How does a small helical protein grip a surface that mixes grease with charges of both signs? That is the problem posed by the sulfur carrier protein ThiS from Pseudomonadota, where a hydrophobic strip lies among arginines, glutamates and exposed backbone.

The target: MSETLHVQLNGETRRLEPGATITALLEAERLAERRVAVEVNGEIVPRGRHAEHALRDGDKIEIVHALGGG

The starting binder, an 89-residue miniprotein: PNELTRLFNRIRDTFNRSIFAIIDLLEDPNIPRSKLRILRAFIKILKAGFFGARAVVDRDPEGSPASVRFAEGVLRVFEEILRILRGMQ

Computed backbone of the complex, before any changes:
């Protein structure tokens, strides 16, 4: 039984595949090429840990990046 | 652009520079938890200030003196945060 994850991203619900990492979330949000800071459940996750950090159902995620995109 | 718009552009630029400085600091795999907590606090202040300034520009595009004073305050806070971040590097 595949269990889709439901997380809060910047206050909005997002659906993720089971086993999704922060890296996978960034790819899905088209942020993989952007420099970002990521916070999960009130804790910053340093960039070197994004690929190994598995997200869990109900996680509260904040992604911060430069605004305006140039 | 009017004075409020020019201040908002500076706020956005300083926000972006601060975010990049934070991201650079977060490249350190041994960053201590105390520094992570400080950086998290800065991110919250930066977000609150930016969205507060954006809301003011949206509500008052002509830029009343009160709106200008608010934006100036936000910019001063952001410049101080950026100075502190650069001192951490």
């Amino acid at each position: 039984m595949s269990e889709t994850l439901h997380v809060q991203l910047n206050g909005e619900t997002r659906r993720l595949e089971p086993g999704a990492t922060i890296t996978a979330l960034l790819e899905a949000e088209r942020l993989a090429e952007r420099r970002v800071a990521v916070e999960v459940n009130g804790e910053i996750v340093p960039r070197g840990r994004h690929a190994e950090h598995a997200l869990r159902d109900g996680d509260k995620i904040e992604i911060v990046h430069a605004l305006g995109g140039g | 652009p009017n004075e409020l718009t020019r201040l908002f552009n500076r706020i956005r630029d300083t926000f972006n520079r601060s975010i990049f400085a934070i991201i650079d600091l977060l490249e350190d795999p041994n960053i201590p938890r105390s520094k992570l907590r400080i950086l998290r606090a800065f991110i919250k202040i930066l977000k609150a200030g930016f969205f507060g300034a954006r809301a003011v520009v949206d509500r008052d595009p002509e830029g009343s003196p009160a709106s200008v004073r608010f934006a100036e305050g936000v910019l001063r806070v952001f410049e101080e945060i950026l100075r502190i971040l650069r001192g951490m590097q």

Every structure here is modeled, and every effect on binding is a prediction rather than a measurement. Each variant is built on, and compared with, the best so far: the working design.

Suppose the binder's first helix gains Ile23Tyr. What happens to binding? It is predicted to improve. Isoleucine packs against the target's Arg35, Val36 and Ala37. Tyrosine trades Ala37 for Arg47, adding hydrogen bonds there that plausibly outweigh the loss of binder Asp24's salt bridge to Arg35. This becomes the working design.

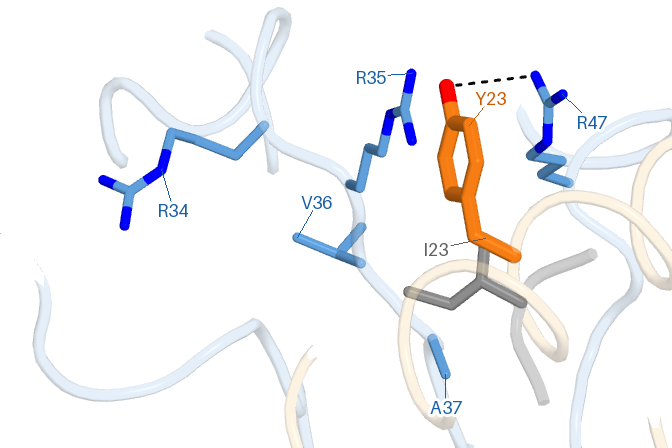
Ile23Tyr near target Arg35, Val36 and Arg47, with the old side chain gray, the new one orange and target residues blue. In every panel, a dashed line is a polar contact in that particular model; the text follows the consensus of the predictions, so the two can differ.

Is Phe20Asp, in the same helix, worse at binding? No, it is predicted to be about equivalent. Phenylalanine rests on the target's Arg35 and Ala66. Aspartate gives up Ala66 but pairs with Arg35, as binder Asp24 again does, apparently an even trade. Phe20 stays.

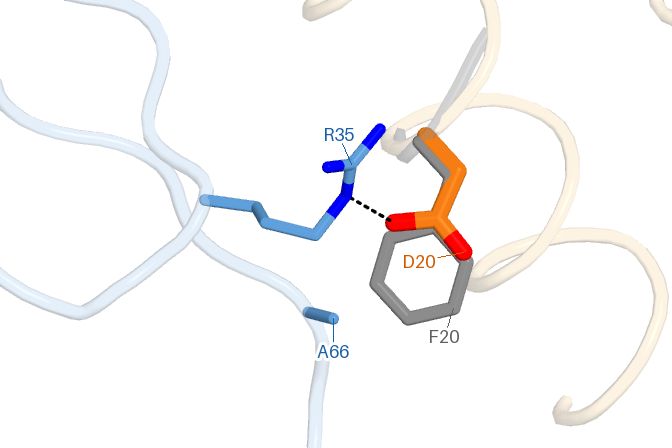
Phe20Asp beside target Arg35 and Ala66.

True or false: Pro29Asp, in the loop after that helix, weakens binding. True, and greatly, in the prediction. Proline touches the target's Gly48, and its backbone hydrogen-bonds to Arg49. The variant has no reliable bound pose, so the cause is unclear.

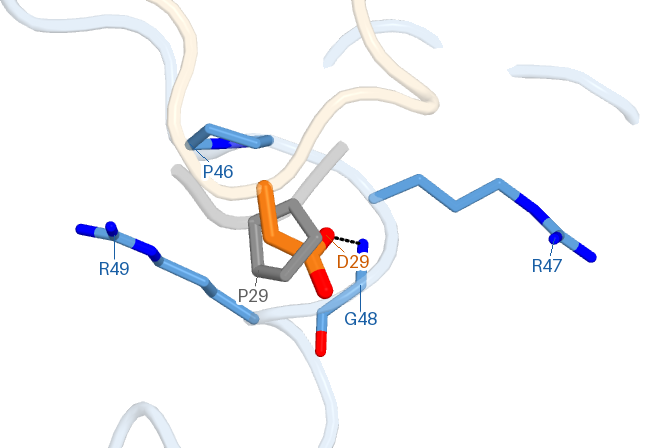
Pro29Asp near target Gly48 and Arg49.

What would Asn16Phe, in the first helix, do? It is expected to weaken binding. Asparagine hydrogen-bonds to the backbone of the target's Leu67. Phenylalanine still touches Ala66 but cannot make that bond, and the binder's Phe15 and Ile19 lose packing too.

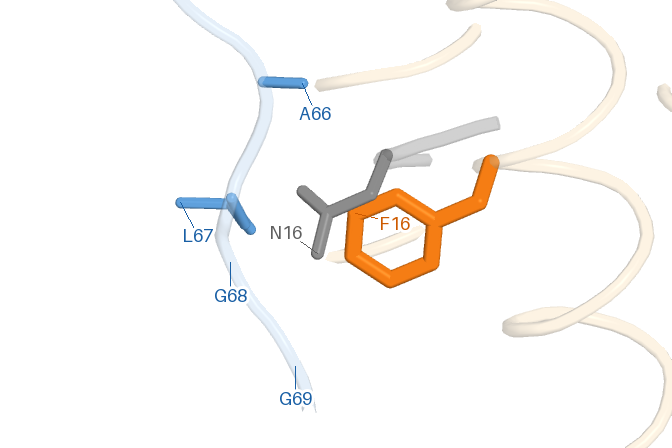
Asn16Phe beside target Ala66 and Leu67.

Is a variant with Asn16Ser, Tyr23Phe and Leu39Lys worse? Yes, far worse by prediction, with no convincing complex. It shortens one hydrogen-bonding side chain, strips another's hydroxyl and puts a charge where the second helix grazes the target's Ile44. Any of these could be responsible.

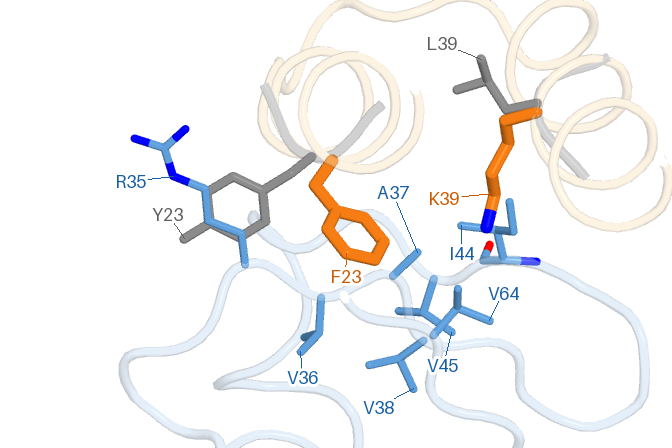
Tyr23Phe and Leu39Lys, laid onto the earlier design's pose, near target Arg35, Val36 and Ile44.

True or false: Phe20Asp, Lys47Gln and Phe78Leu together weaken binding. False; predicted binding improves. The binder's Asp20 and Asp24 pair with the target's Arg35. In the second helix, Gln47 settles on target Val64, which lysine only brushed, and Lys44 gains a salt bridge to target Glu62. Position 78, in the third helix, makes no lasting contact. No single mutation can claim the gain, and all three carry forward.

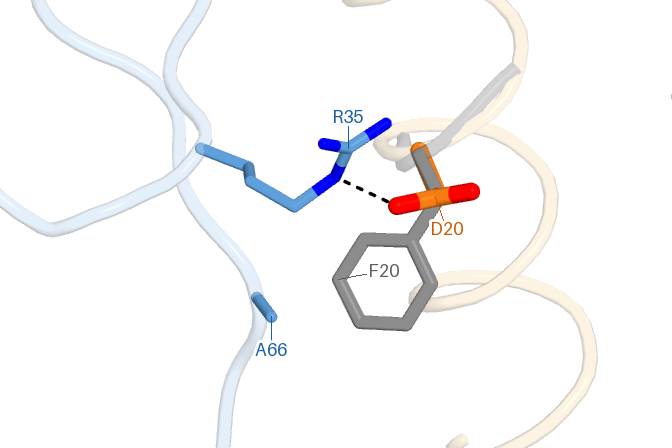
Phe20Asp with target Arg35 and Ala66.

Suppose Pro29Asp enters this working design. What happens? Modeled binding improves, and the mutation is kept. Aspartate still touches the target's Gly48 and now hydrogen-bonds to its backbone, which proline's side chain cannot do. The contacts don't explain the reversal from its earlier showing, but the surrounding sequence evidently matters.

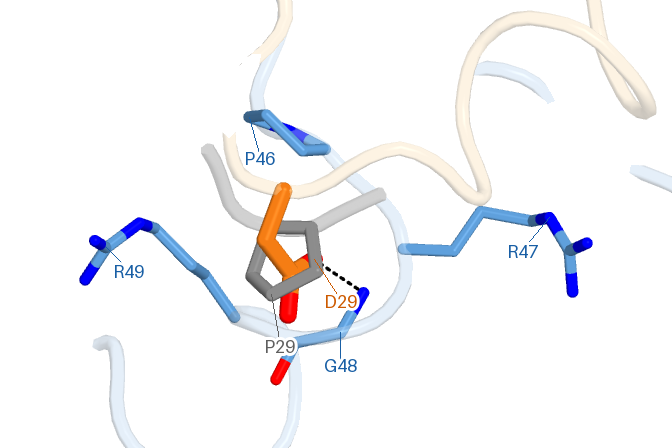
Pro29Asp beside target Gly48 and Arg49.

Is the combination of Phe15Tyr, Tyr23Gln and Ile43Phe worse? Yes, predicted binding falls sharply, and no dependable pose emerges. The original residues pack on the target's Leu67, Arg47 and Val64, respectively. Losing the ring at 23 or crowding the other positions could each hurt.

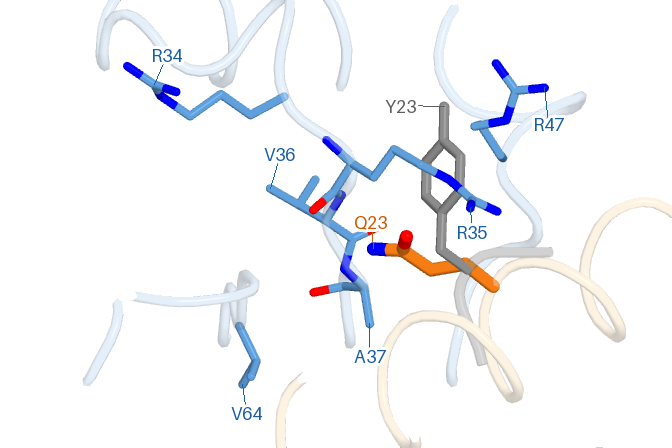
Tyr23Gln near target Arg35, Val36 and Arg47.

True or false: Asn16Leu with Asp29Glu binds less well. True, much less well in the model. Leucine loses steady contact with the target, including the bond to Leu67. The longer glutamate still touches target Gly48 but no longer bonds to its backbone. Both losses may contribute.

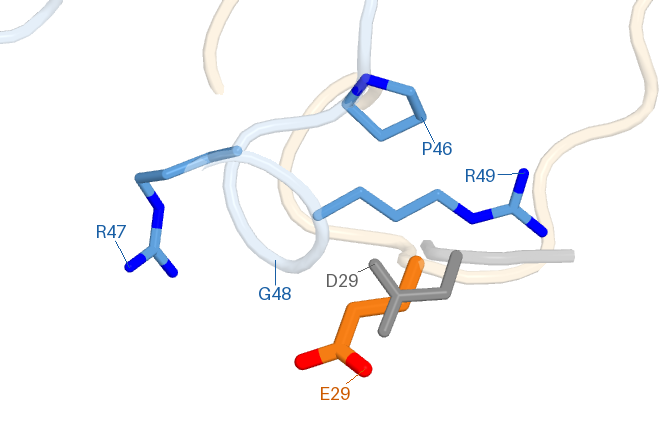
Asp29Glu beside target Gly48 and Arg49.

What would Asp20Leu do? It is predicted to weaken binding greatly. The salt bridge to the target's Arg35 gives way to a glancing touch, and binder Ile19 loses its packing on Val64 and His65. Leucine seems to offer neither aspartate's charge nor the broad face that phenylalanine laid on the arginine.

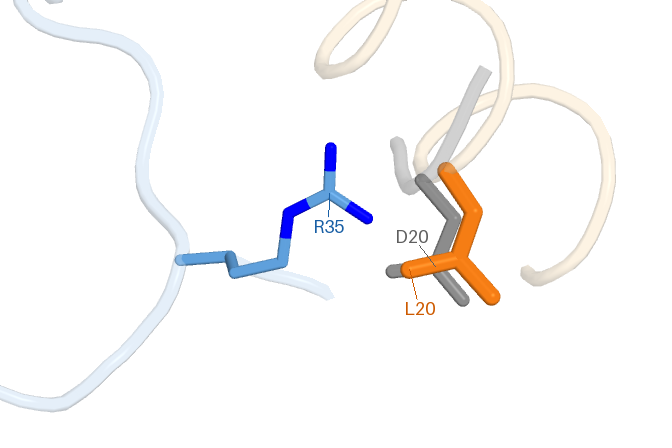
Asp20Leu beside target Arg35.

Is Lys44Phe, in the second helix, worse? Yes, it is predicted to be far worse. Lysine bridges the target's Glu39 and Glu62, while the uncharged ring finds no stable contact. This acidic patch appears to need a positive partner.

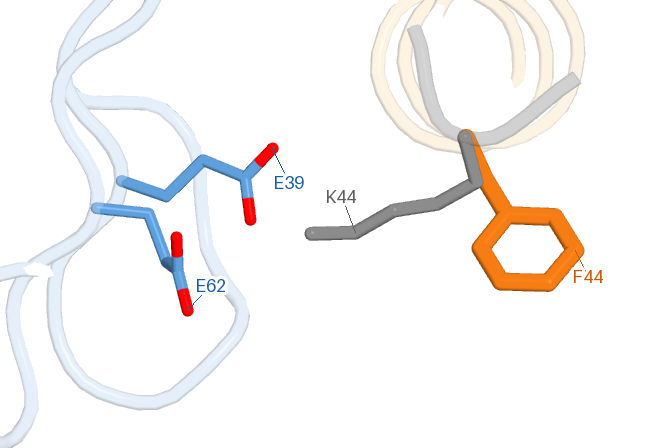
Lys44Phe near target Glu39 and Glu62.

True or false: Lys44Glu lowers affinity. True, with a large predicted drop. The same salt bridges vanish, and the new negative charge may be repelled by the target's glutamates. Polarity alone seems not to be enough.

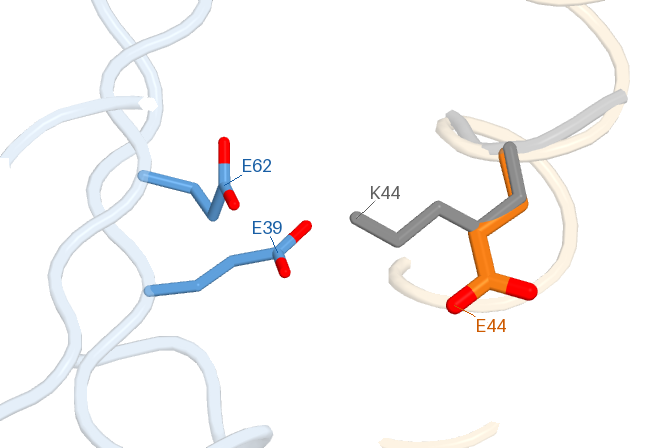
Lys44Glu near target Glu39 and Glu62.

Suppose Asn16Gln and Glu27Leu arrive together in the first helix. What follows? Binding is predicted to be much weaker. Glutamine touches the target's Leu67 but misses its backbone, while leucine touches the target's Arg47 without glutamate's salt bridge. Each keeps some packing and sheds a polar bond, so blame cannot be assigned.

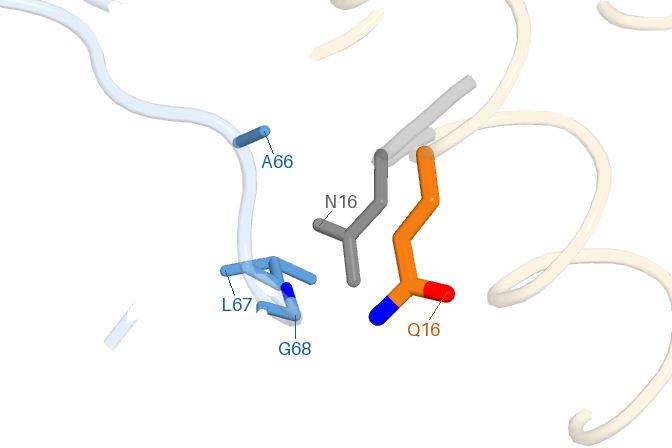
Asn16Gln beside target Ala66, Leu67 and Gly68.

Is Phe8Leu with Phe50Tyr worse? No, it is predicted to be better, and both are kept. Position 8, in the first helix, has no steady target contact either way. Tyr50, in the second, lies on the target's Leu67 as phenylalanine did, and binder Arg12 now joins it. That extra packing may help, though neither mutation is tested alone.

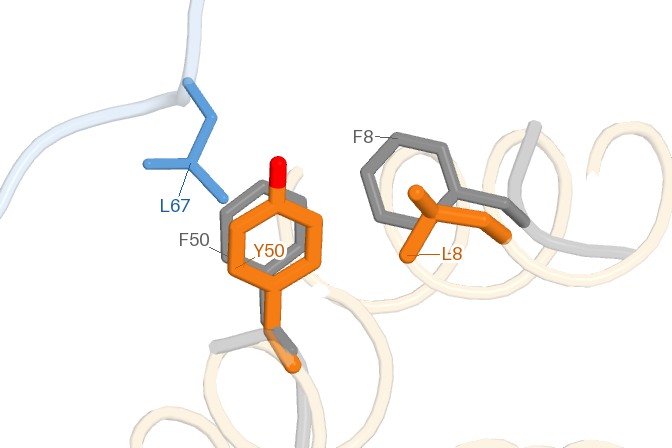
Phe50Tyr and Phe8Leu, with target Leu67.

True or false: Tyr50Val weakens binding. False; it is expected to bind about as well. Valine also reaches the target's Leu67, suggesting that a nonpolar contact suffices without a ring or hydroxyl. Tyr50 stays.

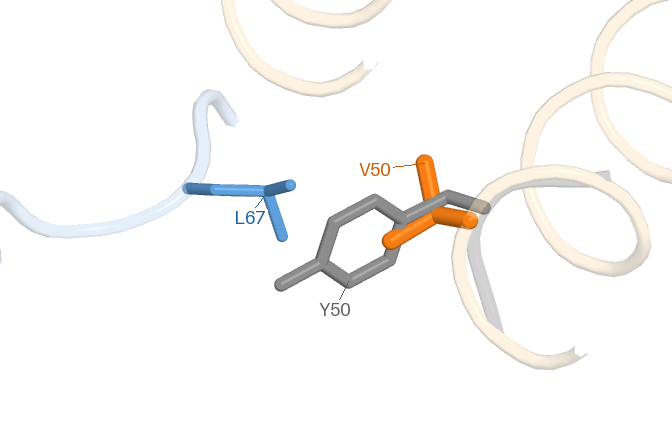
Tyr50Val beside target Leu67.

What would Asn16Tyr do? It is expected to weaken binding a great deal. Tyrosine touches the target's Leu67 and Gly68 but forfeits the backbone hydrogen bond, and the binder's Arg12 and Phe15 come off Leu67. As with phenylalanine, a ring seems a poor substitute for the short amide.

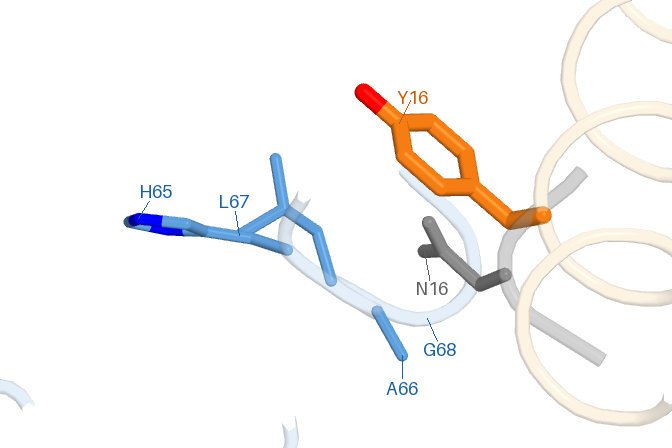
Asn16Tyr among target Ala66, Leu67 and Gly68.

Is a variant with Phe15Met, Asp29Thr and Arg33Phe worse? Yes, far worse in the prediction. Methionine keeps contact with the target's Leu67, but threonine touches Gly48 and Arg49 without aspartate's hydrogen bonds. In the second helix, Phe33 loses arginine's salt bridge to target Glu43. The polar losses are plausible causes, though neither is isolated.

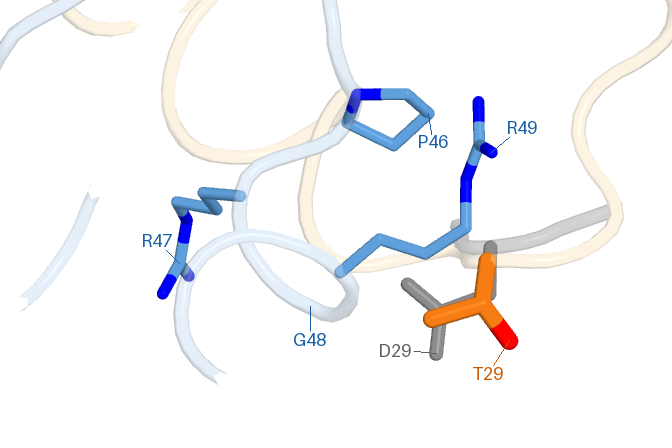
Asp29Thr near target Gly48 and Arg49.

True or false: Arg40Val, in the second helix, weakens binding. True, and the predicted loss is large. Arginine pairs with the target's Glu39, hydrogen-bonds to the Gly42 backbone and lies along Ile44. Short, neutral valine merely skims the surface, and binder Asp29 loses its hold as well, suggesting that Arg40 helps seat the whole binder.

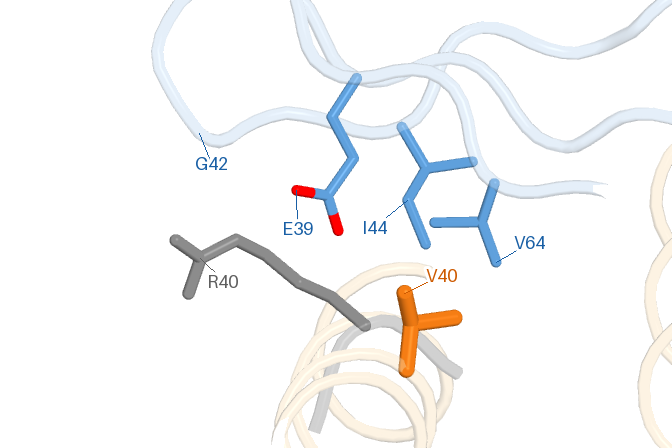
Arg40Val near target Glu39, Gly42 and Ile44.

The best design overall carries Phe8Leu, Phe20Asp, Ile23Tyr, Pro29Asp, Lys47Gln, Phe50Tyr and Phe78Leu. It is predicted to bind far better than the start, with a confidently modeled interface.

Its sequence: PNELTRLLNRIRDTFNRSIDAIYDLLEDDNIPRSKLRILRAFIKILQAGYFGARAVVDRDPEGSPASVRFAEGVLRVLEEILRILRGMQ

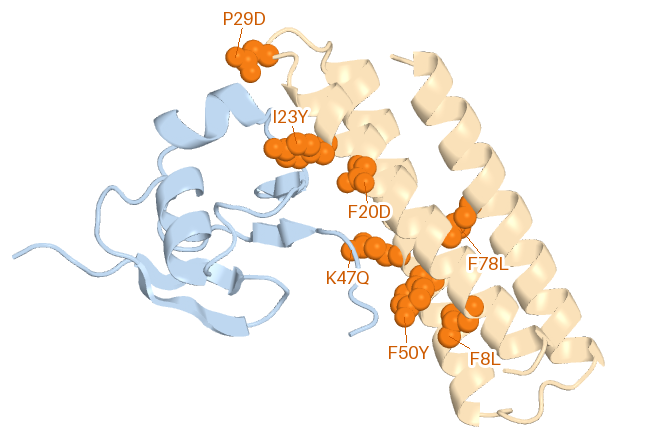
The final complex, with the target pale blue, the binder pale orange and side chains that differ from the start as orange spheres.

So what does ThiS want? The predictions favor a binder with matching charges on each side of a hydrophobic center. On the first helix, Asp20 and Asp24 meet the target's Arg35, and Glu27 meets its Arg47, with Tyr23 packing between those arginines. On the second, Arg40 and Lys44 face the target's Glu39 and Glu62, while Arg33 pairs with Glu43.

Short polar side chains are favored against exposed target backbone: Asn16 at Leu67 and, depending on the surrounding sequence, Asp29 at Gly48. The binder's Phe15, Ile19, Leu26, Leu36, Ile43 and Tyr50 cover the target's Ile44, Val64 and Leu67, and position 50 also tolerates valine.

The predictions argue against rings at 16, leucine at 20, a short neutral residue at 40 and loss of the positive charge at 44. At this site, added hydrophobic bulk seldom seems to repay a lost salt bridge or backbone hydrogen bond.